How does a small protein hold a surface where opposite charges sit side by side? That was the problem posed by this site on a core-binding (CB) domain-containing protein. Its helices mixed aspartates with arginines, so a charge that suited one residue risked repelling the next, while the adjoining loops offered prolines and exposed backbone. The binder was a nanobody, numbered here sequentially along its chain.

The target sequence: MLHARIEDRGKHSEYLLAVARARAADRTPPARYRVRWRDESGTSHSLIVPSPYLAAAMRVDIACGRAPLTLGDVVDRWSSLPVRSPRPGPPKFPNRRPLDRHVLPRLGRRLAITITRADVERLMSALHAEGQLSATTINSVLAALKRALEHGVRHGHLPSNPALGIRPIPRPA

The starting nanobody: QVQLVESGGGLVQAGGSLRLSCAASGFRFGSIGMAWYRQAPGKEREWVAAISYDGSDTKYADSVKGRFTISRDNAKNTVYLQMNSLKPEDTAVYYCYVKYSGEYWGQGTQVTVSA

Folding the sequences together gives this model.
């Protein structure tokens, strides 16, 4: 059974000073909770998360033998919907191409629970600024990402959907 | 690189059983559903069975329902097809299959069922 530890950095004066500095400079403070564990291969892992609930959810998953999921894992599970009745033919899968082309190369190796709304907004802004994709295509990327993350929420892999409420880029008239 | 390697095929008499294995690597196996297809000589490749990433959902073609069982062992990155009550009509090359960002097939394993 894998064993995870949670450290509350908020009890350390160095951390409290870093928070005060970030706030004085109008920057995002450093995240408060560290989750540490060793996987079955013996490799040590460490992740800093902003929420005690998120840290606790990670510890439960790790203790149950469930490795923390990357965004790639969440997308893979979303696209692996339950198979259909054999009567109408082979199983059909959601269209994951927008994510494979434009999201996973950038964020796919990130642990899914670390993806923030700001990360998604930066991704959308980057795609727009690159000038290679239409507004319609960029909005398809956002829509697919929202659906994949919502699947992660419904299956208990995420506490909330970080893409929820992000508006599509306006289409030209 | 995605690799799918089937094994366990062979010659068996009608009414007999075989267990096929598909060892998988190069992708996030525990998060991706898998399927078995088969192709008889001179026929199109046809779907046989499918299994969800966690094994909680399975589906079968009508022609094999009740005789074949698909399963998976995510600790071993392996999908299985237990084939019971085999018929000469089950004679085919059996392929394991995955689709996630692309479509990937194994090289296949021959199953031959004699009368």
């Amino acid at each position: 059974m894998l064993h995870a530890r949670i450290e509350d950095r908020g009890k350390h004066s160095e951390y409290l000073l870093a928070v005060a500095r970030a706030r004085a400079a109008d920057r995002t403070p450093p995240a408060r909770y560290r989750v540490r564990w060793r996987d079955e291969s013996g490799t040590s892992h460490s992740l800093i998360v902003p929420s005690p609930y998120l840290a606790a959810a990670m510890r439960v998953d790790i203790a149950c033998g469930r490795a923390p999921l990357t965004l790639g894992d969440v997308v893979d599970r979303w696209s692996s919907l339950p198979v259909r009745s054999p009567r109408p033919g082979p199983p059909k899968f959601p269209n994951r191409r927008p994510l494979d082309r434009h999201v996973l190369p950038r964020l796919g190796r990130r642990l899914a629970i670390t993806i923030t709304r700001a990360d998604v907004e930066r991704l959308m802004s980057a795609l727009h600024a690159e000038g290679q994709l239409s507004a319609t295509t960029i909005n398809s990327v956002l829509a697919a990402l929202k659906r994949a993350l919502e699947h992660g929420v419904r299956h208990g892999h995420l506490p909330s959907n970080p893409a929820l409420g992000i508006r599509p880029i306006p289409r030209p008239a | 690189q995605v690799q799918l390697v089937e094994s366990g095929g062979g010659l068996v008499q009608a009414g007999g059983s075989l267990r096929l294995s598909c060892a998988a690597s190069g992708f996030r196996f525990g998060s991706i559903g898998m399927a078995w297809y088969r192709q008889a000589p001179g026929k199109e490749r046809e779907w046989v069975a499918a299994i969800s990433y966690d094994g909680s959902d399975t589906k079968y073609a009508d022609s094999v329902k009740g005789r074949f069982t698909i399963s998976r062992d995510n600790a071993k990155n392996t999908v299985y097809l237990q084939m019971n009550s085999l018929k000469p009509e089950d004679t085919a090359v059996y392929y394991c299959y995955v689709k996630y960002s692309g479509e990937y097939w194994g090289q296949g394993t021959q199953v031959t069922v004699s009368a």

All structures and changes in binding were computed, not measured. At each step, a script mutated the best design so far, the incumbent.

## Step 1: Positions 33, 58 and 100

Mutating glycine 33 to serine, threonine 58 to serine and tyrosine 100 to glutamate yielded a binder predicted to grip far less firmly than the incumbent. Gly33 in CDR1 had made a backbone hydrogen bond to target Ser80, and Thr58 in CDR2 had grazed target Val83. Tyr100 in CDR3 had leaned on target Arg96, with a backbone hydrogen bond. Glutamate might seem a natural partner for arginine, but no reliable pose emerged to show what happened.

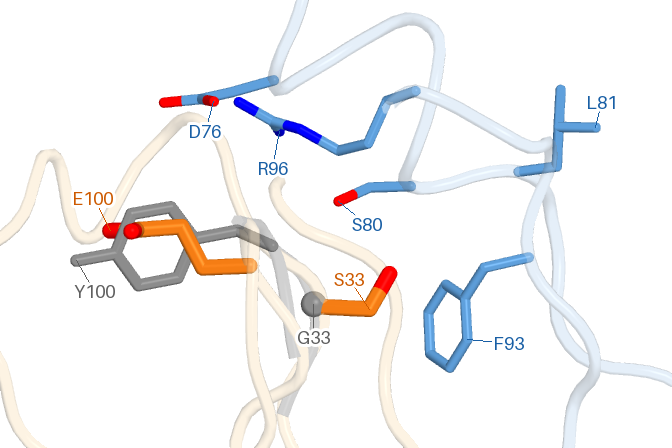
Tyrosine 100 to glutamate and glycine 33 to serine, overlaid on the earlier pose near target Ser80 and Arg96, with old side chains gray, new ones orange and target residues blue. Only one of the repeated predictions is pictured each time, with dashes for its possible hydrogen bonds; the text counts only contacts that most of the models share.

## Step 2: Position 53

With tyrosine 53 changed to glycine, predicted binding was greatly reduced. This CDR2 ring had rested against target Arg77, and without it the complex could not be modelled confidently. Aromatic rings pair well with arginine's broad side chain, so glycine probably removed an important support, and may also have loosened the loop.

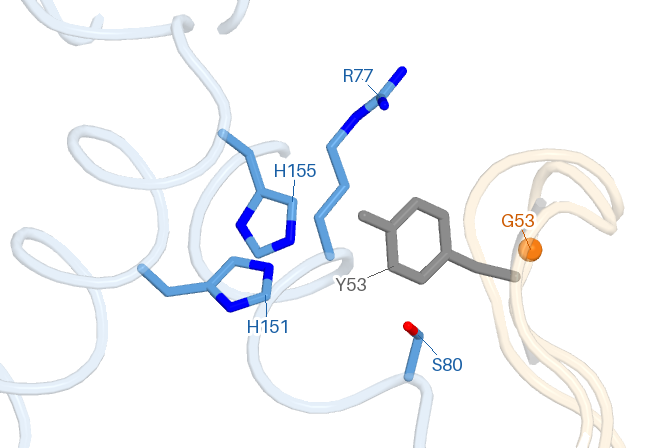
Tyrosine 53 to glycine, with target Arg77, Ser80, His151 and His155.

## Step 3: Positions 50, 58 and 99

Versus the incumbent, alanine 50 to phenylalanine, threonine 58 to lysine and lysine 99 to tyrosine together were predicted to bind far worse. Ala50 and Thr58 had only brushed target Val83, while Lys99 in CDR3 had lain against target Phe93. Added bulk may have crowded the interface, but the variant's placement was too uncertain to tell.

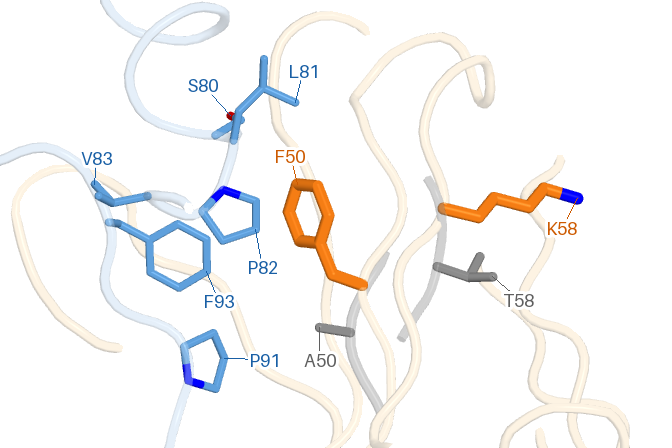
Alanine 50 to phenylalanine and threonine 58 to lysine, with target Val83, Pro91 and Phe93.

## Step 4: Positions 32, 57 and 59

For isoleucine 32 to leucine, aspartate 57 to leucine and lysine 59 to valine, predicted affinity was lower than the incumbent's. Ile32 had touched target Asp76, Lys59 had touched target Val83 and Arg84, and Asp57 had lacked a steady partner. Trading two CDR2 charges for hydrocarbon perhaps suited this partly polar loop poorly, though no dependable pose showed it.

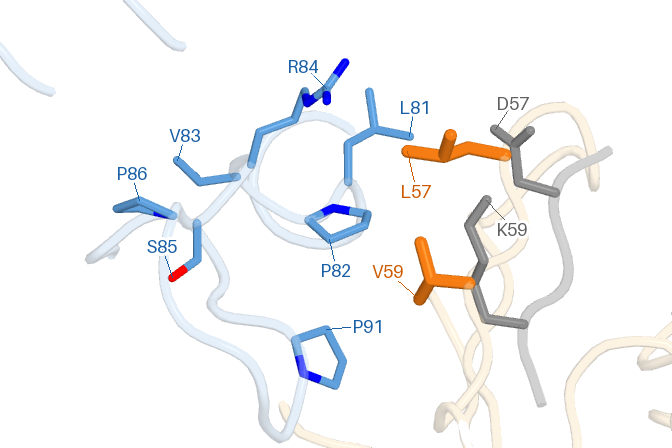
Lysine 59 to valine and aspartate 57 to leucine, with target Val83, Arg84 and Ser85.

## Step 5: Position 28

The arginine 28 to lysine variant was predicted to be the stronger binder, and became the incumbent. In CDR1, Arg28 had touched target Gly72 and formed salt bridges with Asp73 and Asp76, but had sat near the target's positive Arg96. Lysine engaged only Asp73, so relief from repulsion plausibly outweighed the lost bridge. Elsewhere, binder Ala50 met target Pro91, and binder Gly33 lost its hydrogen bond.

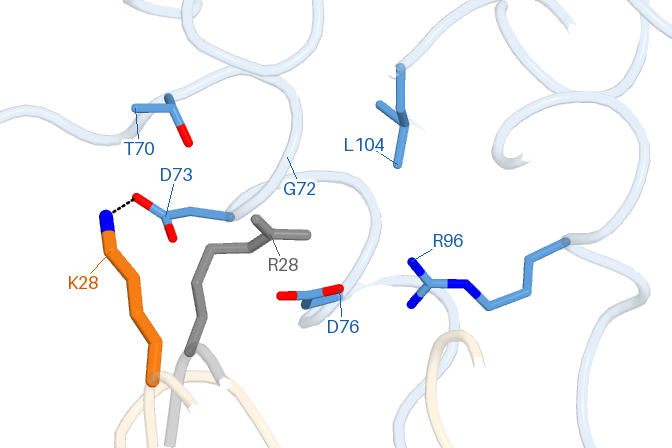
Arginine 28 to lysine, with target Asp73, Asp76 and Arg96.

## Step 6: Position 59

Changing lysine 59 to tryptophan yielded a binder predicted to grip less firmly. In this incumbent, Lys59 had touched target Val83 and hydrogen-bonded to the backbone of Arg87 and Gly89. Tryptophan settled against target Pro82 instead. Although binder Gly33 regained its bond, a rigid ring apparently could not replace a flexible amine reaching the loop's carbonyls.

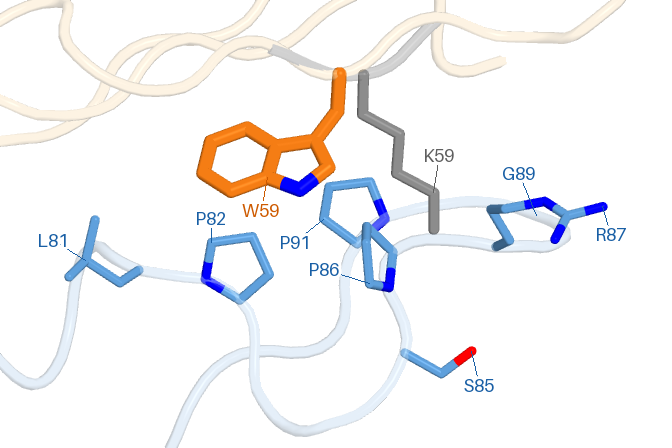
Lysine 59 to tryptophan, with target Pro82, Arg87 and Gly89.

## Step 7: Positions 53, 57 and 97

With tyrosine 53 to arginine, aspartate 57 to tyrosine and tyrosine 97 to leucine applied, predicted binding fell sharply, and no trustworthy pose remained. Tyr53 had lain against target Arg77, where another arginine risked repulsion. Asp57, by then salt-bridged to target Arg84, lost its charge. Either could have mattered, as could Tyr97, despite having no steady target contact.

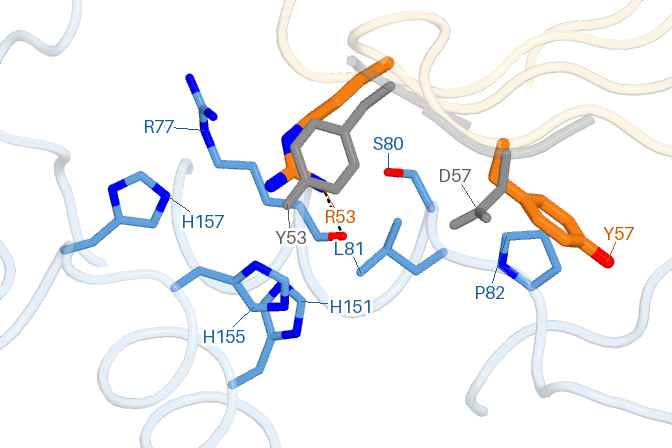
Tyrosine 53 to arginine and aspartate 57 to tyrosine, with target Arg77, Leu81 and His151.

## Step 8: Positions 31 and 101

Versus the incumbent, serine 31 to asparagine with serine 101 to arginine was predicted to bind about equally well, and was not kept. Ser31 had hydrogen-bonded to target Arg77; asparagine added bonds to Asp73 and Ser80. At 101, a glancing contact became a salt bridge with target Asp100, but beside the like charge of Arg96. Binder Tyr100 also lost its backbone bond, so gains and costs may have cancelled.

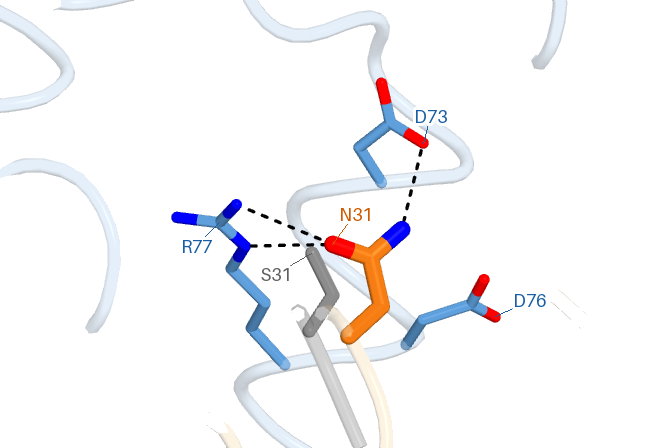
Serine 31 to asparagine, with target Asp73, Asp76 and Arg77.

## Step 9: Positions 52, 59 and 101

For serine 52 to glycine, lysine 59 to serine and serine 101 to leucine, predicted affinity was much lower. Positions 52 and 101 made only marginal contact before and after. Ser59, presumably too short, lost lysine's hold on target Val83, Arg87 and Gly89. That echoed step 6, though the companion mutations could have contributed.

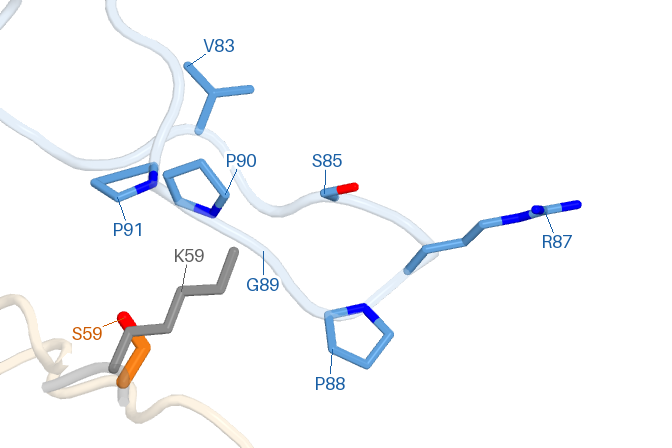
Lysine 59 to serine, with target Val83, Arg87 and Gly89.

## Step 10: Positions 31, 32 and 102

The variant combining serine 31 to asparagine, isoleucine 32 to phenylalanine and glycine 102 to arginine was the stronger binder in prediction, and became the incumbent. Where serine had bonded only to target Arg77, Asn31 also reached Asp73 and Asp76, as suits an amide that both donates and accepts hydrogen bonds. Phe32 extended isoleucine's contact with target Asp76 to Ser80. Position 102 still had no steady partner, and binder Tyr100 lost its backbone bond. The credit belonged to the trio as a whole.

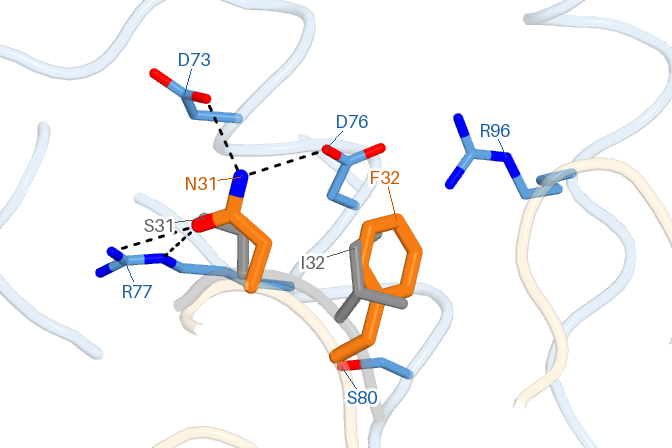
Serine 31 to asparagine and isoleucine 32 to phenylalanine, with target Asp73, Asp76, Arg77 and Ser80.

## Step 11: Positions 32, 52 and 59

Mutating phenylalanine 32 to asparagine, serine 52 to leucine and lysine 59 to tyrosine gave a far weaker predicted grip. Asn32 scarcely reached target Ser80, and binder Asn31 lost its bond to target Asp76. Leu52 and Tyr59, at positions without steady contacts in this incumbent, met target Leu81 and Pro82. The nanobody shifted, suggesting that these new contacts came at the expense of fit along the helix.

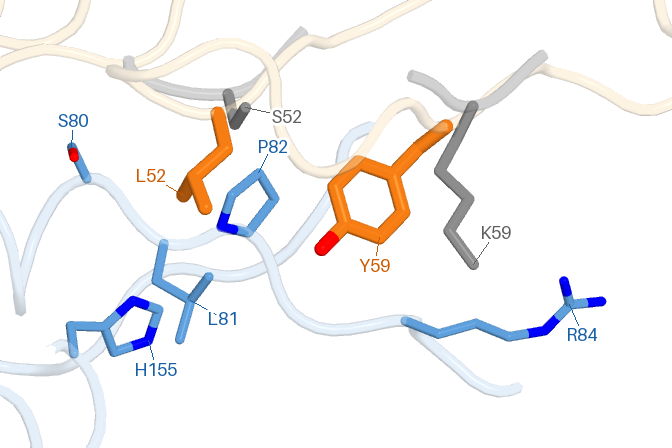
Lysine 59 to tyrosine and serine 52 to leucine, with target Leu81 and Pro82.

## Step 12: Positions 59, 99 and 103

With lysine 59 to tryptophan, lysine 99 to phenylalanine and glutamate 103 to methionine applied, predicted binding was greatly reduced. Trp59 again found target Pro82, and the pose moved. Phe99 lost lysine's contact with target Phe93, so offering one ring to another did not produce a pair. Position 103 had no lasting contact either way.

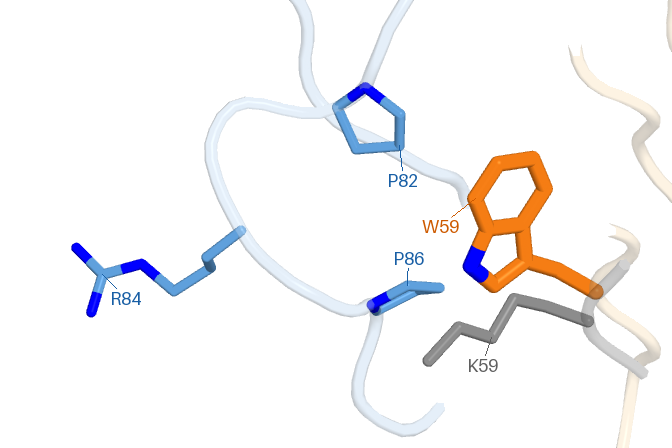
Lysine 59 to tryptophan, with target Pro82, Arg84 and Pro86.

## Step 13: Positions 35 and 100

Versus the incumbent, alanine 35 to serine with tyrosine 100 to glycine was predicted to bind better, and both were carried forward. Position 35 had no steady target contact, and position 100 merely skimmed target Arg96, before and after. The contacts did not explain the gain; a change in CDR3's freedom of movement was one possibility.

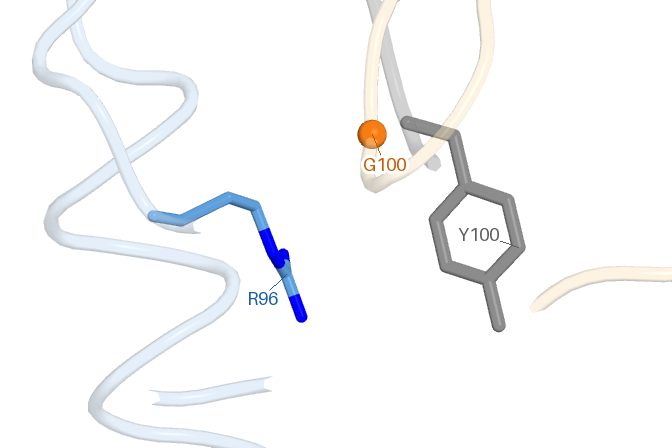
Tyrosine 100 to glycine, with target Arg96.

## Step 14: Positions 52 and 101

For serine 52 to threonine with serine 101 to arginine, predicted affinity was similar, and the incumbent stayed. Thr52 sat more closely against target Leu81, and Arg101 replaced serine's hydrogen bond to target Asp100 with a salt bridge. Perhaps offsetting this, binder Phe32 lost target Ser80 and binder Lys99 lost target Phe93.

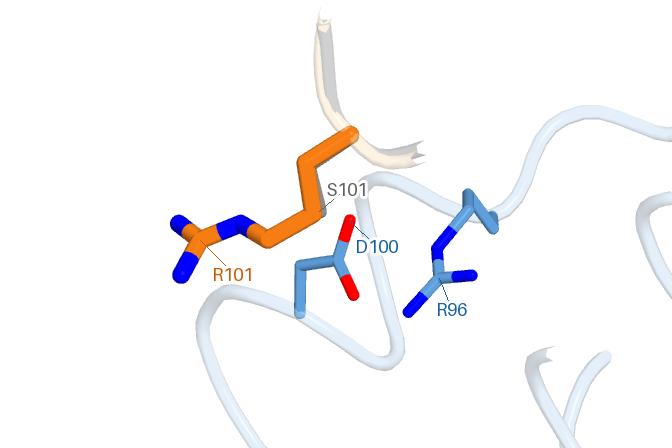
Serine 101 to arginine, with target Arg96 and Asp100.

## Step 15: Positions 28 and 31

The variant with lysine 28 to arginine and asparagine 31 to proline was predicted to be much the weaker binder, with no convincing pose. It reversed step 5 beside target Asp73 and removed the amide bonded to target Asp73, Asp76 and Arg77. Proline could not supply those bonds and may have distorted CDR1, though the two effects were not separated.

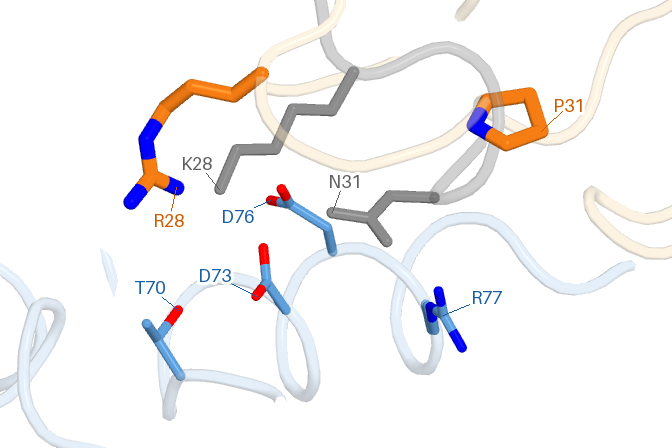
Asparagine 31 to proline and lysine 28 to arginine, overlaid on the earlier pose near target Asp73, Asp76 and Arg77.

## Step 16: Position 101

Serine 101 to arginine alone yielded a binder predicted to grip about as firmly, and was not retained. The hydrogen bond to target Asp100 again became a salt bridge, but the new charge lay near target Arg96, and binder Asp57 lost its bridge to target Arg84. The added attraction seemed to buy nothing overall.

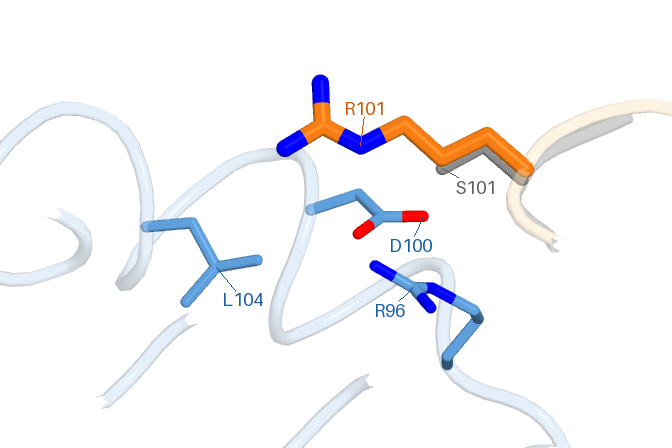
Serine 101 to arginine, with target Arg96, Asp100 and Leu104.

## Step 17: Positions 33, 53 and 101

With glycine 33 to arginine, tyrosine 53 to glycine and serine 101 to asparagine applied, predicted binding dropped steeply. Arg33 kept the backbone bond to target Ser80 and added contacts with Leu81 and Pro82. However, Gly53 lost tyrosine's hold on target Arg77 and His151, and Asn101 lost the bond to target Asp100. The pose shifted, pulling framework Trp47 off target Gly89, Pro90 and Pro91. Given step 2, losing Tyr53 was a likely contributor.

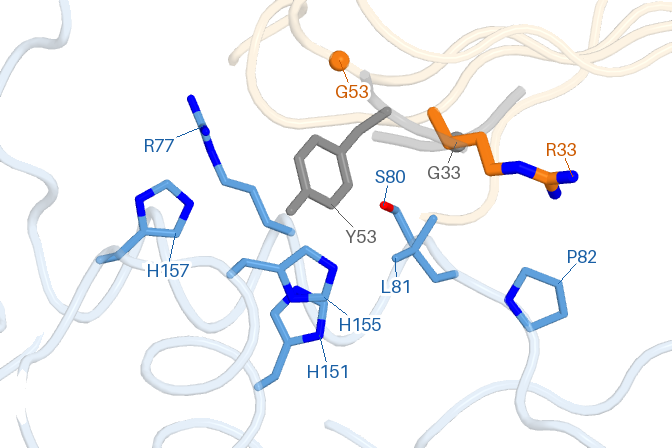
Glycine 33 to arginine and tyrosine 53 to glycine, with target Arg77, Leu81, Pro82 and His151.

## What the target asked for

The best design came from step 13 and carried Lys28, Asn31, Phe32, Ser35, Gly100 and Arg102. It was predicted to bind far better than the start, with a confidently modelled interface.

Its sequence: QVQLVESGGGLVQAGGSLRLSCAASGFKFGNFGMSWYRQAPGKEREWVAAISYDGSDTKYADSVKGRFTISRDNAKNTVYLQMNSLKPEDTAVYYCYVKGSREYWGQGTQVTVSA

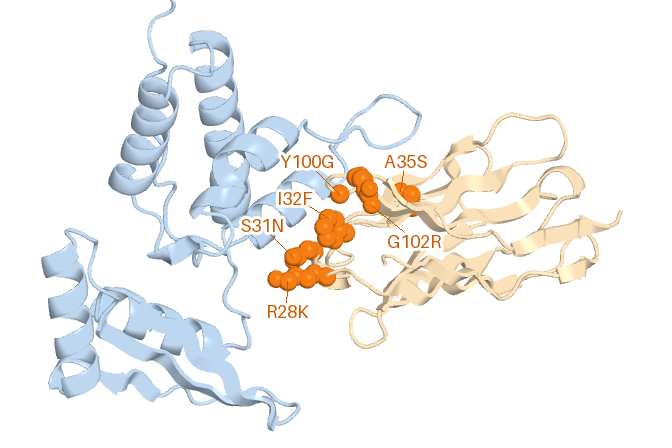
The whole final complex, with the target pale blue, the binder pale orange and side chains that differ from the start as orange spheres.

Along the target's charged helix, the predictions favored lysine at binder position 28 for Asp73, and tyrosine at 53 for Arg77 and nearby His151. They also favored an amide at 31 spanning Asp73, Asp76 and Arg77, and a ring at 32 covering Asp76 and Ser80, though those two arrived together with Arg102. Binder Gly33 bonded to target Ser80 through its backbone.

Against the target's loops, the favored binder placed Trp47 and a small Ala50 on the prolines, Asp57 opposite Arg84, a long amine-tipped Lys59 at the backbone of Arg87 and Gly89, and Lys99 on Phe93. A small hydroxyl at binder position 101 sufficed for target Asp100.

The predictions argued against stripping the ring from 53 or replacing the lysine at 59 and, less directly, against adding bulk at 33, 50 or 99. They also gave no reward for placing arginine near target Arg96: on this surface, a salt bridge had to be judged together with the charges around it.